Designing a minibinder against a flavin reductase

The target is a flavin reductase from Limosilactobacillus. The site lies mainly toward its C-terminal end, where helices, a strand and nearby loops present hydrophobic side chains, charged groups and exposed backbone.

Target sequence: MKEGLTVRMLIINGSPLKDGAVRAITNRFSAGAQEAGHEVIQFNAGSDPLPMLHVDHEQNFQLTNQRLSELKEQMIKADTIVFTTPLYFFGMSAQMKTVIDYMQFWTKELRKEKTAVLIAVAETDNFDNIKSEFKEIFDDLGWRFGGQVLAGKVTGPDHLRFYPEVAYELGKSL

Starting binder, 68 residues: SEKISVKTLMEQMQAQANHNKGDFTPAESKIDTQDIVNAAKRVAKEDEFSPADLKELAAFIEKLVKDN

The two are predicted to dock like this:
Amino acid sequence: MKEGLTVRMLIINGSPLKDGAVRAITNRFSAGAQEAGHEVIQFNAGSDPLPMLHVDHEQNFQLTNQRLSELKEQMIKADTIVFTTPLYFFGMSAQMKTVIDYMQFWTKELRKEKTAVLIAVAETDNFDNIKSEFKEIFDDLGWRFGGQVLAGKVTGPDHLRFYPEVAYELGKSL
Amino acid sequence: SEKISVKTLMEQMQAQANHNKGDFTPAESKIDTQDIVNAAKRVAKEDEFSPADLKELAAFIEKLVKDN
Repeated sequence: MKEGLTVRMLIINGSPLKDGAVRAITNRFSAGAQEAGHEVIQFNAGSDPLPMLHVDHEQNFQLTNQRLSELKEQMIKADTIVFTTPLYFFGMSAQMKTVIDYMQFWTKELRKEKTAVLIAVAETDNFDNIKSEFKEIFDDLGWRFGGQVLAGKVTGPDHLRFYPEVAYELGKSL
Repeated sequence: SEKISVKTLMEQMQAQANHNKGDFTPAESKIDTQDIVNAAKRVAKEDEFSPADLKELAAFIEKLVKDN
């Protein structure tokens, strides 16, 4: 619908799986965004996880990591950030939560005008907790909500027919 | 990927529309509704829905847009 602005999009993929439903929906989102002329970069937080937030013997947070520095720079440069994750016990994957934990140390750099998108995939249709958690994060950072795809009851191939196409339309319309 | 029935498609369209309410602004819900409609039309065409199924889907889309 809206044309003219080319943006830089960062997709943070929190799925531990190399393929499957999260990947299928995310790929269609990327295809739509690229068709609209957007630059799309992906960060694989799921199947190539970052180390969990931790401290050294002197109780200093260990924030020095090459992949972490790349993620931070990509997030700062992005106009739109897409968080895509499976739900495990109604919450984001541990791999996505690791990204969120590190973001707490980048809030001064990340509190800039950005658009945020949530893509979540579950075997149930209960997304209340994930929506609330990401809304609080986006609100705290001052990020505008750009849309969501909440793919529930994804238990078979026919149940994965529609949601990737919603993601394509969302990516194209941003 | 397997073809989807019109019943399952309409259920998923309604679920996505319902999830878009509540936590975000009304202007954003209007944008999401058009994405839902565009996606559904593509799926119906690609999955070669019958004329009867297309009529049922069209009526559902009209109601979905009006309600959202």

The binder meets this site with two helices and their adjoining loops, covering the target's Phe162 and reaching from its Phe127 to its Glu169. All structures and effects here are computed, not measured, and come from comparing predicted interfaces. Each variant carries one substitution in the binder and is compared with the parent sequence, meaning the best design up to that point.

1. The binder's Glu2, in the N-terminal loop, rests against the target's Pro157 and the similarly charged Asp158. Is the Glu2Lys variant predicted to bind worse than the parent sequence? No, it is equivalent, and the parent stays. Lys2 lies against Pro157 without pairing with Asp158, while the binder's Phe24 gains contact with the target's Phe138. A chain end is often mobile and wet, which may explain why removing the repulsion matters so little.

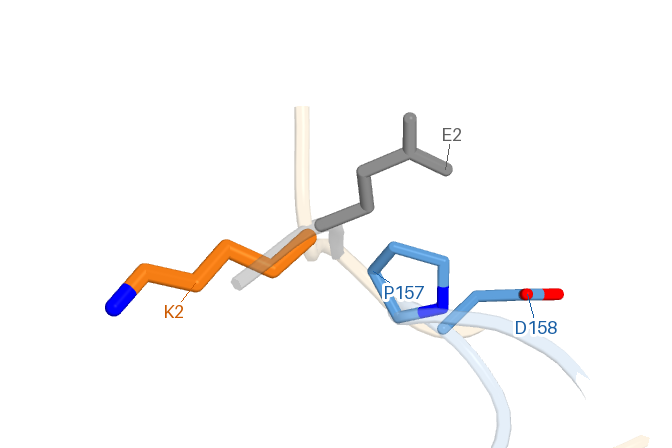
Glu2Lys beside the target's Pro157 and Asp158, with the old side chain in gray, the new one in orange and target residues in blue. Only one of the repeated predictions is pictured each time, with dashes for its possible hydrogen bonds; the text goes by what most predictions agree on, which may be fewer bonds.

2. In the binder's second helix, Asp35 presses against the target's Glu169, acid beside acid. Imagine a version that differs only by Asp35Asn: how would its affinity compare? It is predicted to be higher, and this variant becomes the parent sequence. Asn35 keeps the contact with Glu169 and hydrogen-bonds to the target's Ser173. Other contacts shift: the binder's Ile36 now meets the target's Phe162, its Asp23 bonds to the target's Gln148, and its Arg42 stops packing against the target's Glu165. The likely benefit is that an amide preserves the shape of aspartate while replacing a repulsive charge with a hydrogen-bond donor.

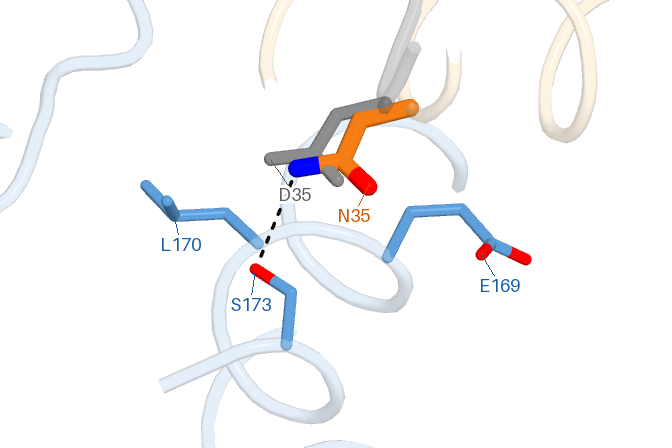
Asp35Asn with the target's Glu169, Leu170 and Ser173.

3. In this new parent, the binder's Glu2 only grazes the target's Pro157, Asp158 and Arg161. If we introduce Glu2Lys here, what happens to binding? In the prediction it stays put. Lys2 now leans on Asp158 but forms no salt bridge, suggesting that opposite charges gain little from loose proximity.

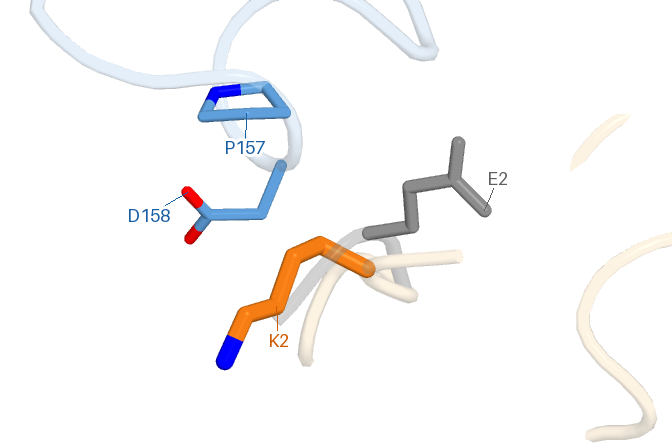
Glu2Lys near the target's Pro157 and Asp158.

4. The binder's Asn38, a helical turn beyond Asn35, also lies against the target's Glu169. Suppose Asn38Gln were present: would the design become a poorer binder? No, it is predicted to be about as good as before. Gln38 makes the same contact, and the binder's Arg42 regains its packing against the target's Glu165. Either length of neutral amide seems to fit here.

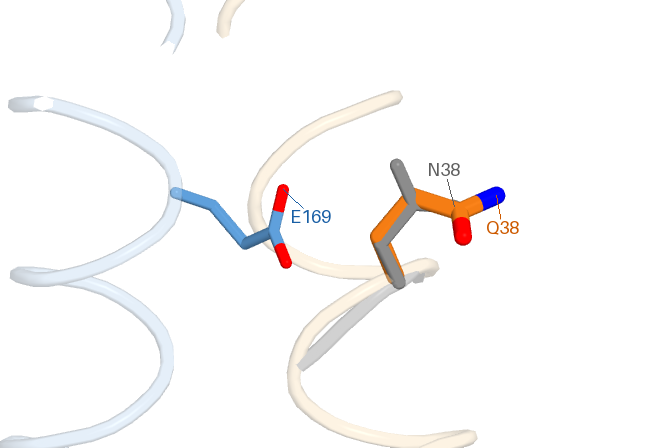
Asn38Gln beside the target's Glu169.

5. The binder's Thr25, in the loop between the helices, has no lasting contact with the target. Is the Thr25Ser variant worse at binding? No, the two are modelled as equivalent. Ser25 also stays clear of the target, so the missing methyl group presumably had little to do at the interface.

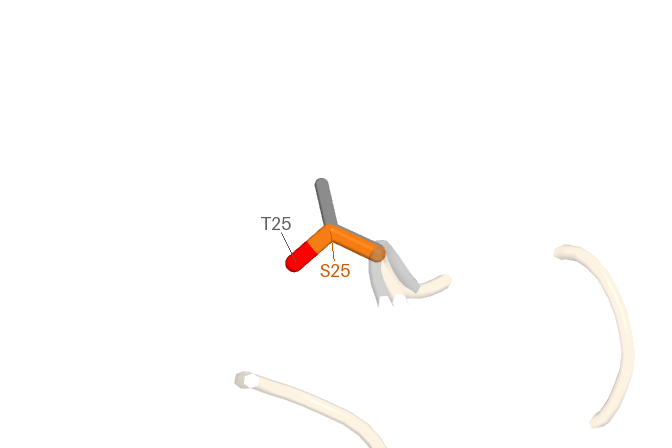
Thr25Ser, with no target residue near enough to be drawn.

6. On the first helix, the binder's His19 sits against the target's Phe127 and Leu150, and its backbone hydrogen-bonds to the target's Lys131 and Gln148. How would a version differing only by His19Tyr compare? Its predicted affinity is roughly unchanged. Tyr19 retains those contacts and adds a hydrogen bond to the backbone of the target's Asp125, while the binder's Ile36 slips off the target's Phe162. Either ring can apparently cover this hydrophobic patch, and the extra bond brings no net gain.

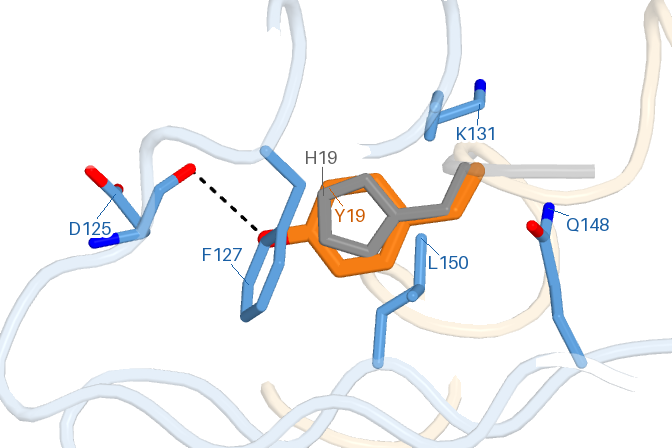
His19Tyr among the target's Asp125, Phe127, Lys131, Gln148 and Leu150.

7. The binder's Ala40, in the second helix, just brushes the target's Phe162. What happens to binding if we introduce Ala40Asn? Predicted binding decreases sharply, and the parent stays. Asn40 likewise only brushes Phe162, and the binder's Asp23 loses its hydrogen bond to the target's Gln148. These contacts hardly explain so large a drop. Asparagine is larger, more polar and less suited to a helix than alanine, so it may disturb the binder's own packing.

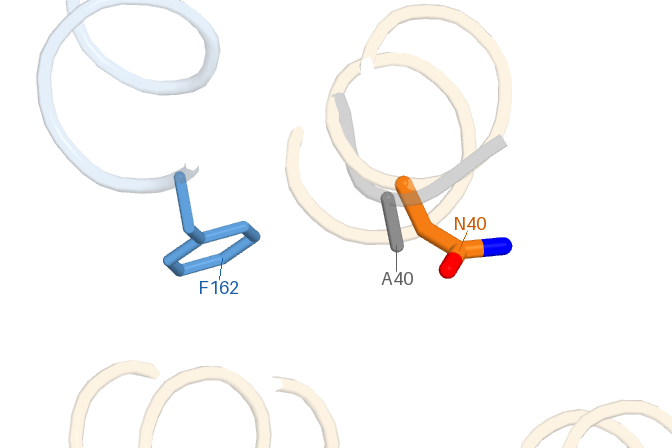
Ala40Asn near the target's Phe162.

8. From the first helix, the binder's Leu9 packs directly against the target's Phe162. Suppose Leu9Tyr were present: would this be a poorer binder? Yes, a much poorer one in the prediction, and the substitution is dropped. Tyr9 leaves Phe162 and only skims the target's Arg161. The binder's Ile36 also loses Phe162, although its Arg42 regains packing against the target's Glu165. The rigid, hydroxyl-tipped ring probably cannot fit the space that leucine fills, which would loosen the hydrophobic cluster.

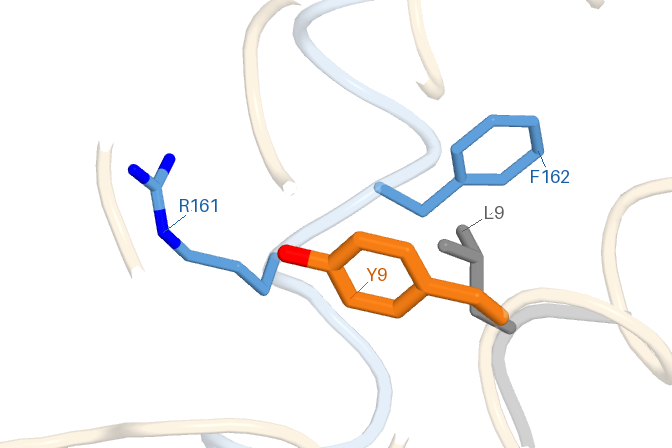
Leu9Tyr with the target's Arg161 and Phe162.

9. The binder's Glu2 still makes only glancing contact with the target's Pro157, Asp158 and Arg161. Is the Glu2Leu variant predicted to bind worse than the parent sequence? No, it is equivalent. Leu2 settles against Pro157, a reasonable nonpolar partner, but the contact is probably too exposed to add much.

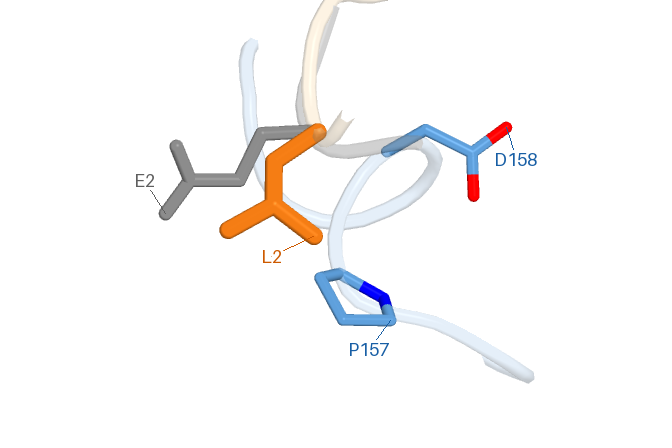
Glu2Leu beside the target's Pro157 and Asp158.

10. Next along the loop, the binder's Lys3 is at the very edge of contact with the target's Asp158. Imagine changing only Lys3Arg: how would affinity compare? It is computed to be comparable. Arg3 keeps the positive charge and gets no firmer hold on Asp158, so its additional hydrogen-bond donors seem to go unused.

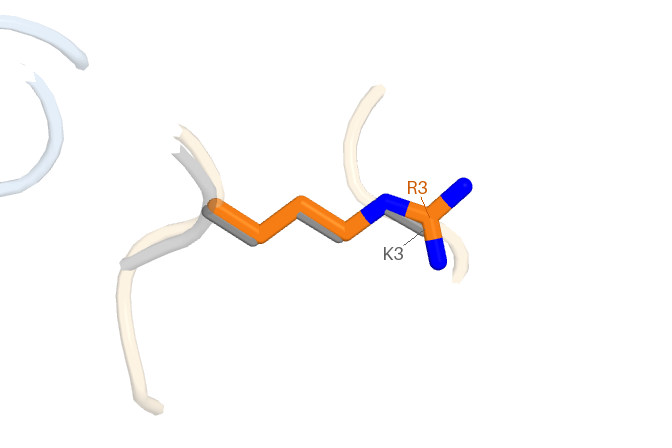
Lys3Arg, with no target residue within drawing range.

11. What happens if we introduce Glu2Trp, putting a large aromatic ring where the binder's glutamate skims the target's Pro157, Asp158 and Arg161? Predicted binding stays put. Trp2 rests on Pro157, as leucine did. With acidic, basic, aliphatic and aromatic side chains all faring alike, this position appears to contribute little.

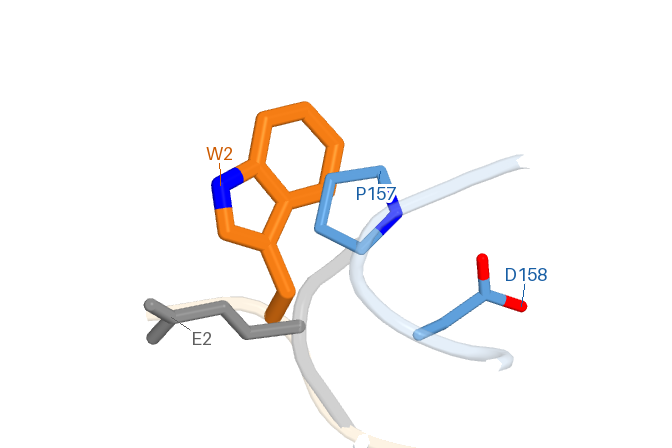
Glu2Trp next to the target's Pro157 and Asp158.

12. The binder's Asp32, early in the second helix, makes no persistent contact with the target. Suppose Asp32Lys were present: would the design become a poorer binder? No, it is predicted to be a better one, and it becomes the parent sequence, carrying Asn35 along. Lys32 hydrogen-bonds to the backbone of the target's Gly146. Lysine's length and amino group probably let it reach a carbonyl oxygen to which the short, negative aspartate has nothing to donate.

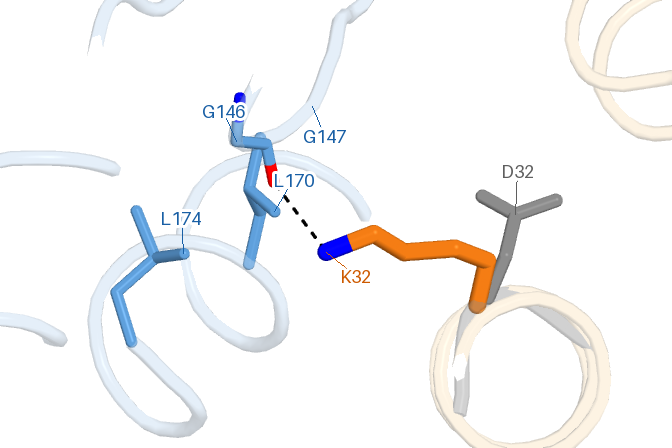
Asp32Lys with the target's Gly146, Gly147, Leu170 and Leu174.

13. Farther along that helix, the binder's Glu46 forms a salt bridge with the target's Arg161. Is the Glu46Gln variant worse at binding? No, it is predicted to be equivalent, and the parent stays. Gln46 hydrogen-bonds to the same arginine, and the binder's Lys32 picks up contact with the target's Leu170. A neutral partner may suffice because the binder's Asp47 still pairs with Arg161.

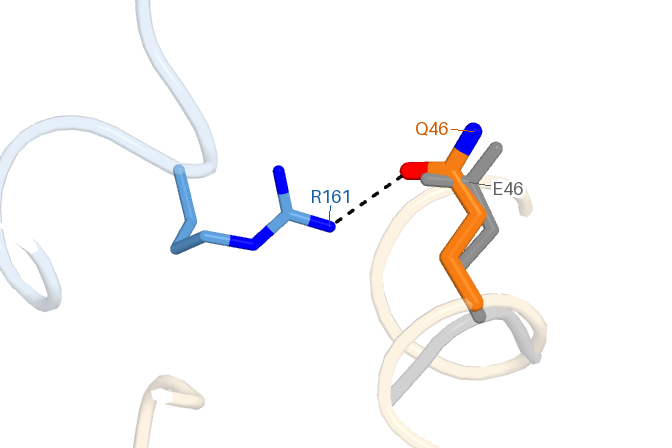
Glu46Gln beside the target's Arg161.

14. The binder's Gln12, in the first helix, lies against the target's Phe162 and Tyr163 and hydrogen-bonds to the backbone of its His159. How would a version differing only by Gln12Glu compare? Its modelled affinity is roughly unchanged. Glu12 keeps both aromatic contacts but loses the hydrogen bond, and the binder's Thr8 loses contact with His159. This suggests that the shared side-chain shape matters more here than the bond.

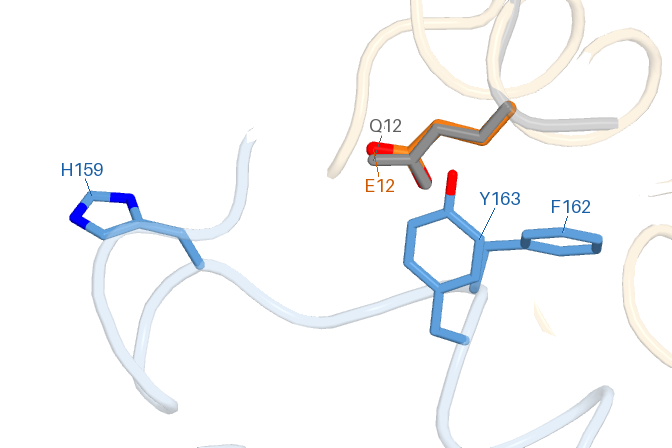
Gln12Glu among the target's His159, Phe162 and Tyr163.

15. With Lys32 in place, the binder's Lys3 still only grazes the target's Asp158. If we introduce Lys3Arg into this parent, what happens? Binding is again predicted to stay put. Arg3 remains on the fringe of Asp158, apparently too loosely placed to matter, and the binder's Lys32 gains contact with the target's Leu170.

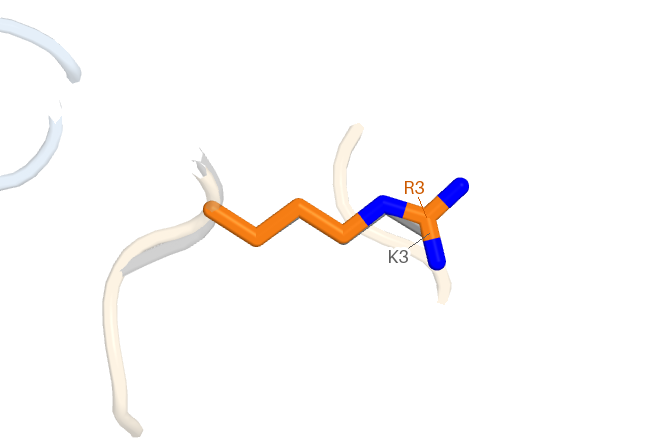
Lys3Arg, with no target residue close enough to appear.

16. The binder's Asn20, in the first helix, hydrogen-bonds to the target's Gln148. Suppose Asn20Gln were present: would this be a poorer binder? No, it is computed to be about as good as before. Gln20 keeps only a faint contact with Gln148, the binder's Asp23 loses its salt bridge to the target's Lys131, and its Lys32 meets the target's Leu170. The other bonds along this strand may make the lost ones dispensable.

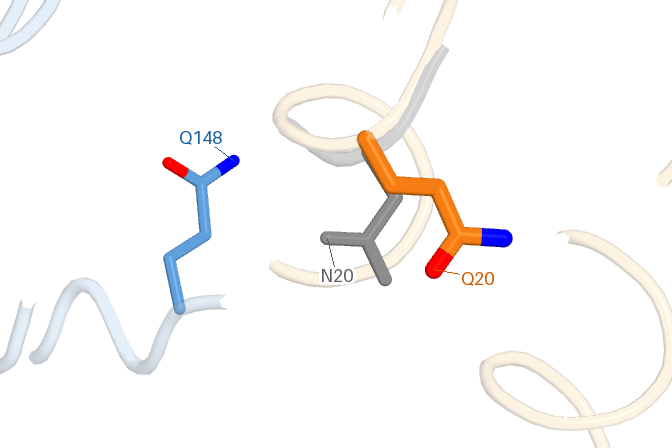
Asn20Gln near the target's Gln148.

The best design overall is variant 12, which carries Asp32Lys/Asp35Asn. Its interface is predicted with confidence, and it is expected to bind far better than the starting design.

Final binder: SEKISVKTLMEQMQAQANHNKGDFTPAESKIKTQNIVNAAKRVAKEDEFSPADLKELAAFIEKLVKDN

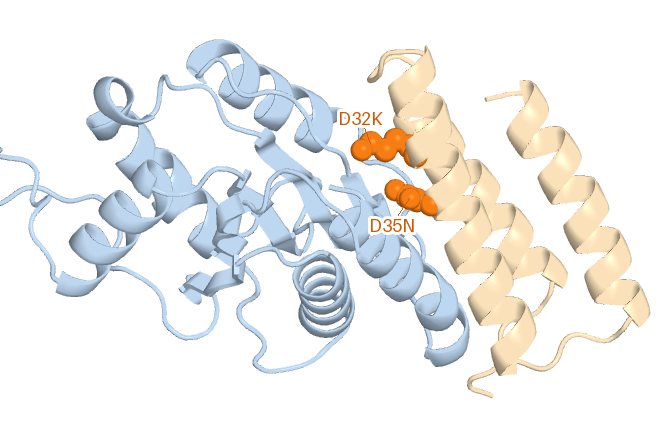
The whole final complex, with the target in pale blue, the binder in pale orange and the side chains that differ from the start as orange spheres.

What, then, does this target want? The predictions favor a close-fitting, largely hydrophobic cover for its Phe162, supplied by the binder's Leu9, Gln12, Met13, Ile36 and Ala39. They favor leucine at binder position 9 and the small alanine at 40, and argue strongly against tyrosine at the former and asparagine at the latter.

Around that centre, the predictions favor replacing acids with suitable hydrogen-bond donors: a neutral amide at binder position 35, facing the target's Glu169 and Ser173, and a long, positive side chain at 32, reaching the backbone of its Gly146. Aspartate is best avoided at both.

The modelled interface also rests on the binder's Gln16 bonding to the backbone of the target's Gln148 and Leu150, its Phe24 lying on the target's Phe145, its Arg42 pairing with the target's Glu165 and Glu169, and its Asp47 pairing with the target's Arg161, though none of these was varied. The predictions accept either ring tried at binder position 19, either amide at 20 and 38, and glutamate or glutamine at 12 and 46. They show little preference among the residues tried at 2, 3 and 25.